# Binding an exposed strand of a DNA damage-inducible SOS regulon protein

A phenylalanine, the only aromatic residue of this site, sits midway along an exposed β-strand, with a charged helix nearby. The target is a DNA damage-inducible SOS regulon protein from Enterobacteriaceae, possibly just one domain of it, and the binder was an 82-residue miniprotein. However plausible they look, all structures and binding effects here were computed, not measured.

Target sequence: MAVETKFVVVRKGVEKMTFASKKEADAHDKLLDMADAFTDWLLQSEMGMDETQAENLGLYLAEQKETVQHILRTSKLPEPNAAVVADKTESDAVDAKKIRAVKAA

Starting binder: SNYNYLLIIAIIRDERGNVFIIYAIIDKYRPYTAYVIVYFPDGRRIEAIVPLDPENGGRARVRVEYRGEVYDLEFPFGDDDQ

The binder's first strand ran antiparallel to the target's, pairing with its backbone between Ala2 and Lys12. Binder Leu6, Ile8 and Pro76 gathered around that phenylalanine, Phe7, while binder Lys28 reached the helix. Each step made one or more replacements in the template, meaning the best design so far, and was judged against it.

## 1. Leu6→Trp + Arg13→Ser

This pair was predicted to bind far worse. Leu6 had rested against target Phe7 and Lys22, and Arg13 had paired with target Ala2 through its backbone. The variant could not be placed reliably on the target. Tryptophan may have been too bulky, or serine may have weakened the strand, but the two effects could not be separated.

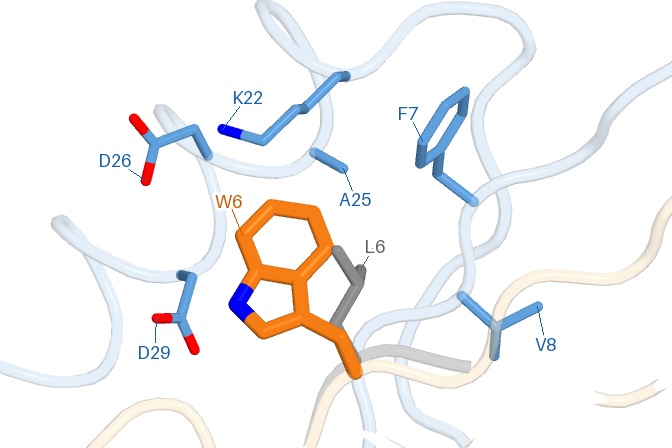
Leu6→Trp near target Phe7, Lys22 and Asp26, with the old side chain gray, the new one orange and target residues blue. Only one of the repeated predictions is pictured each time, with dashes for its possible hydrogen bonds; some don't hold up in repeat predictions, and the text doesn't count them.

## 2. Asn4→Tyr

The modelled interface improved. Asn4 had touched target Arg11 and hydrogen-bonded to the backbone of Lys12. Tyrosine gave up that bond but lay against both residues, while binder Tyr3 lost its packing against target Gly13. An aromatic ring probably suits the long hydrocarbon stems of arginine and lysine. This design became the template.

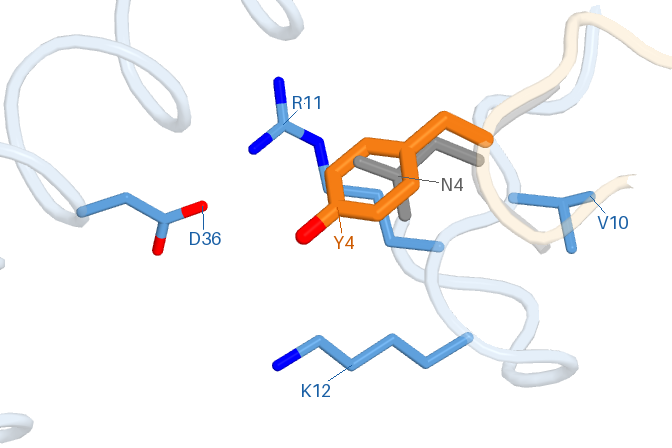
Asn4→Tyr beside target Arg11 and Lys12.

## 3. Ala10→Thr + Ile11→Thr

Together, these replacements were expected to enhance affinity. Ala10 had only grazed target Glu4 and Thr5, whereas Thr10 hydrogen-bonded to Thr5. Position 11 kept its backbone pairing with target Glu4. The new bond is a plausible explanation, and threonine favors strands, but neither replacement was tested alone. Both joined Tyr4 in the template.

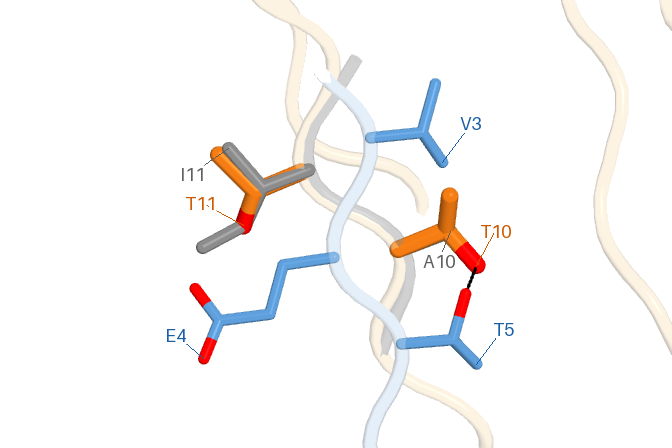
Ala10→Thr + Ile11→Thr opposite target Val3, Glu4 and Thr5.

## 4. Leu6→Gln + Ile8→Trp

Predicted binding got worse. In the template, Leu6 nestled against target Phe7, Val9 and Lys22. Glutamine instead hydrogen-bonded to target Asp26 and Asp29, while Trp8 kept the Phe7 contact and reached Lys22. Elsewhere, binder Leu7 stopped packing against target Val8, and Lys28 lost its salt bridge to target Asp29. The new contacts apparently did not repay those losses.

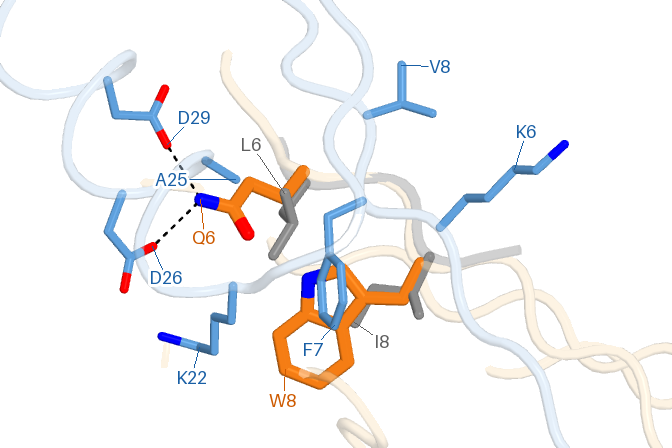
Leu6→Gln + Ile8→Trp among target Phe7, Lys22, Asp26 and Asp29.

## 5. Tyr3→Glu + Phe77→Tyr

Expected affinity stayed about the same. Glu3 preserved the backbone bond to target Lys12, packed against it, and added a backbone bond to Gly13. Position 77 merely brushed target Lys22 with either ring. The extra contacts, in a binder loop, brought no evident benefit, so the template stayed.

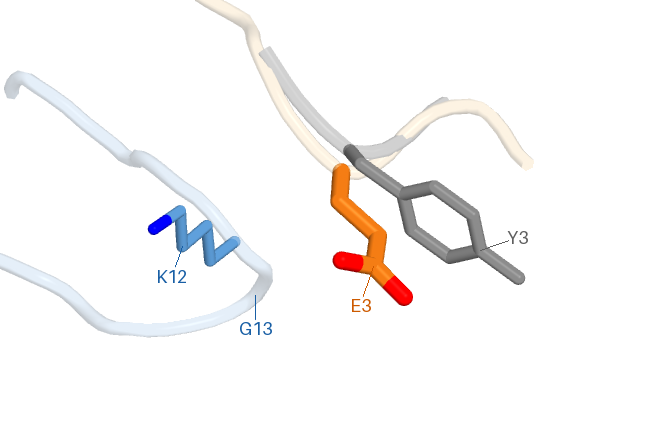
Tyr3→Glu next to target Lys12 and Gly13.

## 6. Lys28→His

The modelled interface deteriorated sharply. Lys28 had formed salt bridges with target Asp29 and Asp33, despite lying near the positive target Arg11. Histidine, shorter and mostly uncharged, only leaned on Asp29. Binder Tyr4 gained a hydrogen bond to target Asp36, which seemingly could not make up for the missing charge pairing.

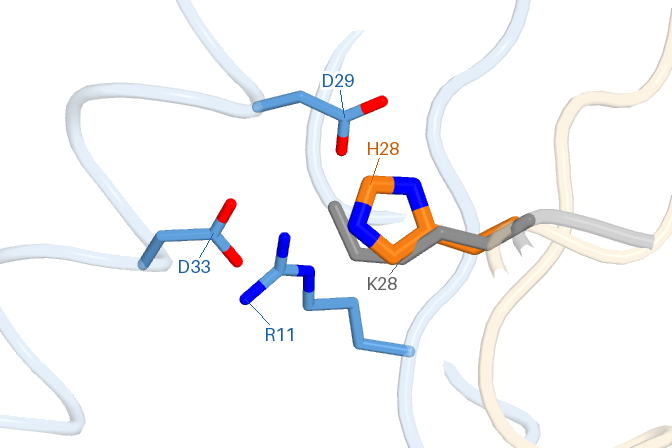
Lys28→His facing target Arg11, Asp29 and Asp33.

## 7. Val70→Ile + Phe77→Tyr

This variant was predicted to bind about as well as the template. Neither valine nor isoleucine at position 70 had lasting contact with the target, and Tyr77 remained at the fringe of target Lys22. Conservative changes so peripheral had little to act on, and neither was kept.

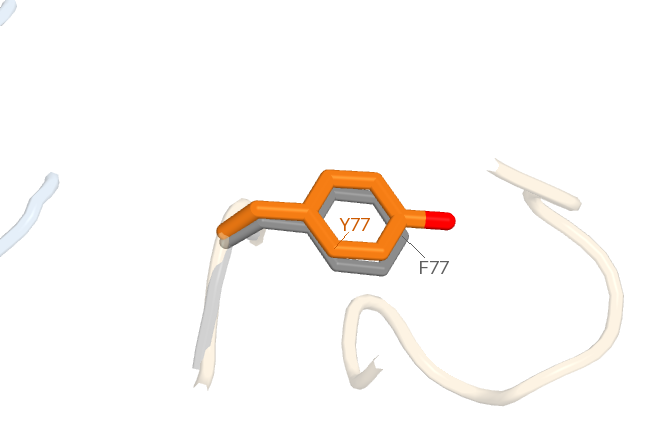
Phe77→Tyr, with no target residue close enough to be drawn.

## 8. Leu6→Tyr + Asp79→Tyr

These replacements were expected to reduce affinity greatly. Tyr6 kept leucine's contacts with target Val9 and Lys22, reached Ala25 and Asp26, and lost Phe7. Asp79 had only skimmed target Lys22 and Lys23, whereas Tyr79 packed against them and Asp26. Both tyrosines hydrogen-bonded to Asp26.

More contact therefore did not mean better predicted binding. As in step 4, position 6 left Phe7 for the helix, which may have been the cost, although Tyr79 could share the blame.

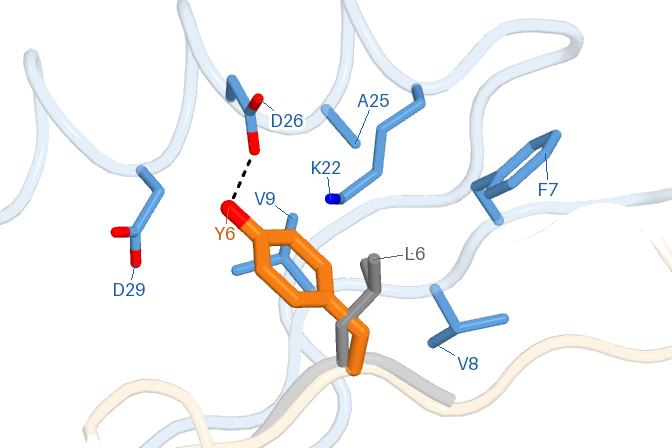
Leu6→Tyr near target Phe7, Val9, Lys22, Ala25 and Asp26.

## 9. Glu15→Asp + Phe77→Tyr

The modelled interface was no better or worse overall. Glu15, in a binder loop, had hardly met target Met1, and the shorter aspartate hydrogen-bonded to its backbone. Tyr77 again just grazed target Lys22. A bond to a chain end, which is often mobile, may be worth little. The template was retained.

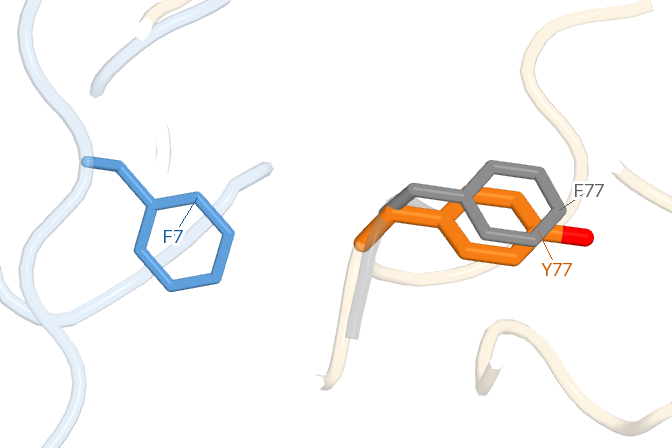
Phe77→Tyr with target Phe7 nearby.

## 10. Thr10→Tyr

Tyrosine here was predicted to bind much worse. Thr10 had hydrogen-bonded to target Thr5, and without it no dependable binding arrangement emerged. Since alanine had been accommodated in the starting design, the missing bond alone seems an unlikely cause. More probably, the ring was too large for this spot beside the paired strands.

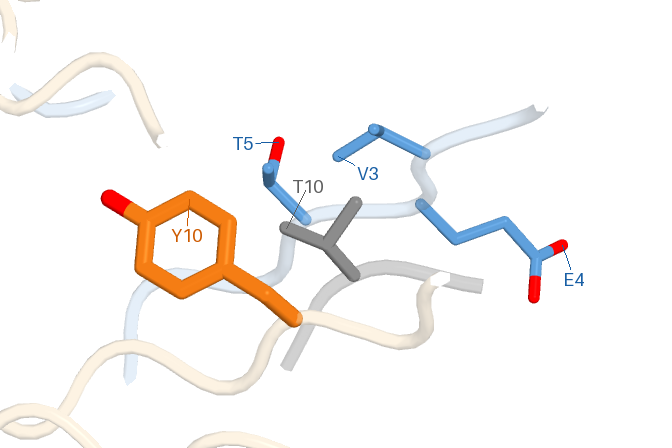
Thr10→Tyr opposite target Val3, Glu4 and Thr5.

## 11. Asp14→Tyr

This replacement left expected affinity essentially unchanged. In the template, Asp14 made only glancing contact with target Met1, while tyrosine packed against it. Aromatic rings generally pair well with methionine, but as in step 9, extra contact with this terminal residue earned nothing clear. Asp14 stayed.

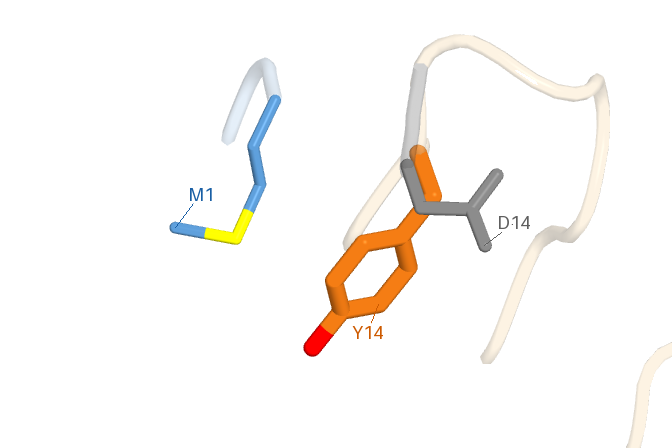
Asp14→Tyr beside target Met1.

## 12. Lys28→Ser

Predicted binding fell steeply. Serine has neither the reach nor the charge to replace lysine's salt bridges with target Asp29 and Asp33, and the binder no longer settled convincingly on the target. With histidine also faring badly, the likely requirement was a long, positive side chain, even with target Arg11 close by.

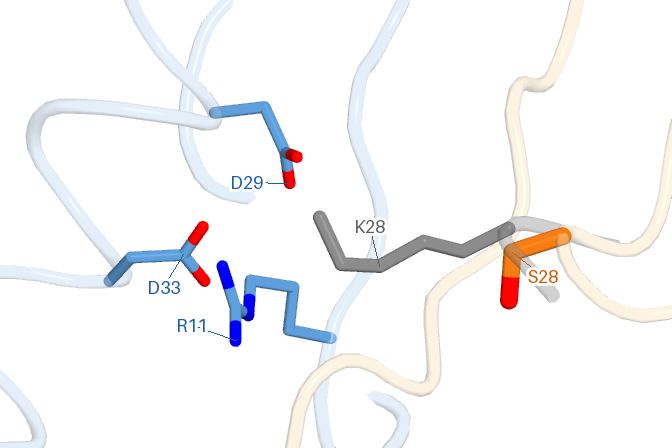
Lys28→Ser near target Arg11, Asp29 and Asp33.

## 13. Leu7→Val + Ile9→Leu

The modelled interface deteriorated with this pair. Both positions kept their backbone bonds, to target Val8 and Lys6 respectively, but the shorter Val7 no longer packed against Val8. That loss may explain the result, although leucine at position 9 also favors strands less than isoleucine does. Backbone pairing alone did not preserve predicted affinity.

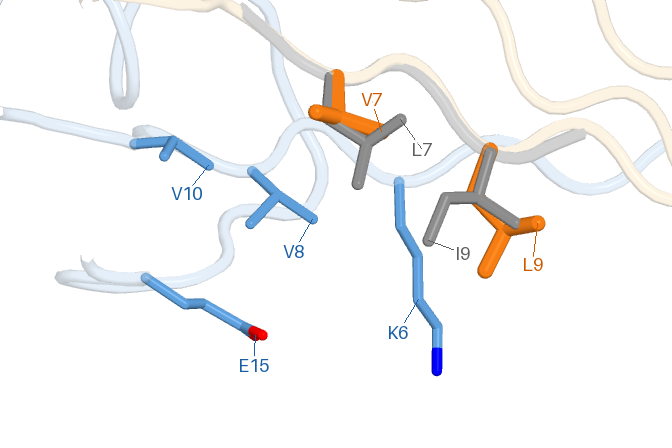
Leu7→Val + Ile9→Leu across from target Lys6, Val8 and Val10.

## 14. Tyr4→Trp + Leu7→Lys

The combination was expected to reduce affinity. Trp4 lay against target Arg11 and Lys12, as tyrosine had. Lys7 retained leucine's backbone bond and packing with target Val8, and added a salt bridge to target Glu15. These contacts do not explain the decline, and it cannot be assigned to either replacement.

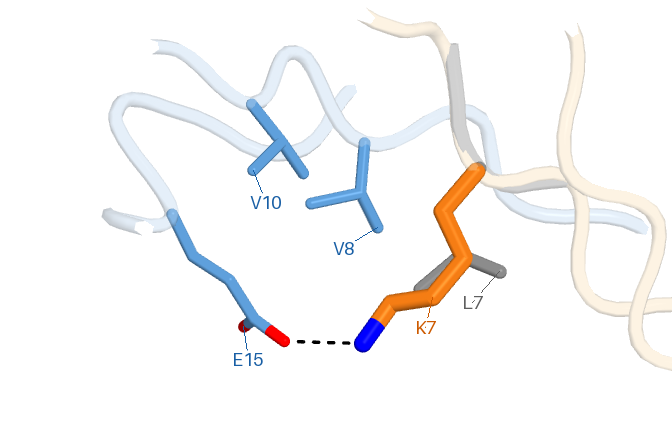
Leu7→Lys near target Val8, Val10 and Glu15.

## 15. Asp79→Glu

The variant was predicted to bind much like the template. Aspartate had been only marginally in touch with target Lys22 and Lys23, and glutamate made no persistent contact despite its extra length. This loop position seemed to contribute little with either acid, so Asp79 remained.

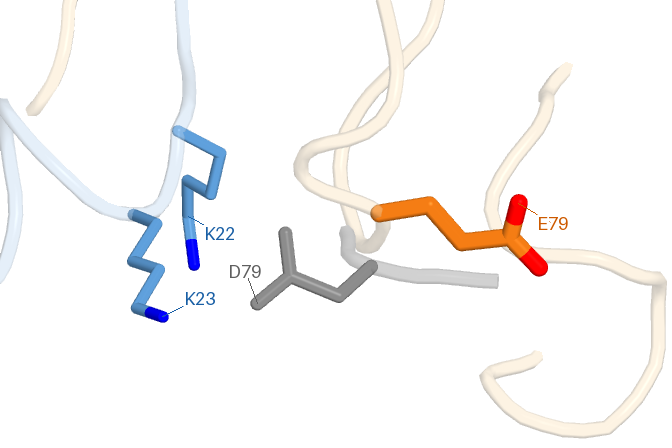
Asp79→Glu near target Lys22 and Lys23.

## 16. Phe77→Tyr

On its own, this replacement made no appreciable difference to predicted binding. Both rings only skirted target Lys22, and the added hydroxyl found no target partner. This suggests it had also been a bystander in steps 5, 7 and 9. It was not adopted.

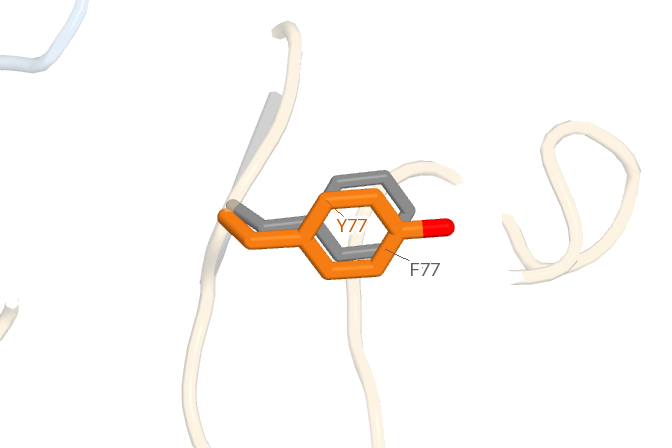
Phe77→Tyr, shown without target residues because none lay close enough.

## The best design and what the target wants

The best design was the template from step 3, carrying Asn4→Tyr + Ala10→Thr + Ile11→Thr. It was predicted to bind better than the starting design, with a confidently modelled interface.

Final binder: SNYYYLLIITTIRDERGNVFIIYAIIDKYRPYTAYVIVYFPDGRRIEAIVPLDPENGGRARVRVEYRGEVYDLEFPFGDDDQ

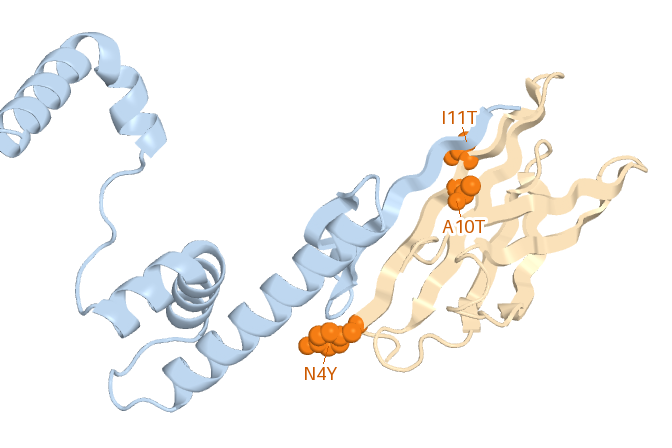
The whole final complex, with the target pale blue, the binder pale orange and side chains that differ from the start as orange spheres.

The predictions favor a binder strand that pairs with the target backbone at Ala2, Glu4, Lys6, Val8, Val10 and Lys12. Along it, they favor tyrosine at binder position 4, against target Arg11 and Lys12, and a small residue at position 10, with threonine able to bond to target Thr5. Off the strand, they strongly favor the long, positive Lys28 facing target Asp29 and Asp33.

They also favor keeping the hydrophobic contacts: binder Leu6, Ile8 and Pro76 around target Phe7, and Leu7 against target Val8. That evidence is less direct, because positions 6 to 8 changed only in paired replacements and Pro76 was never varied.

The things to avoid are a bulky ring at position 10, a short or neutral residue at 28 and, more tentatively, aromatic or polar residues at 6. Extra contacts with target Met1 or Gly13 offered no predicted gain, and added hydrogen bonds or salt bridges did not guarantee one.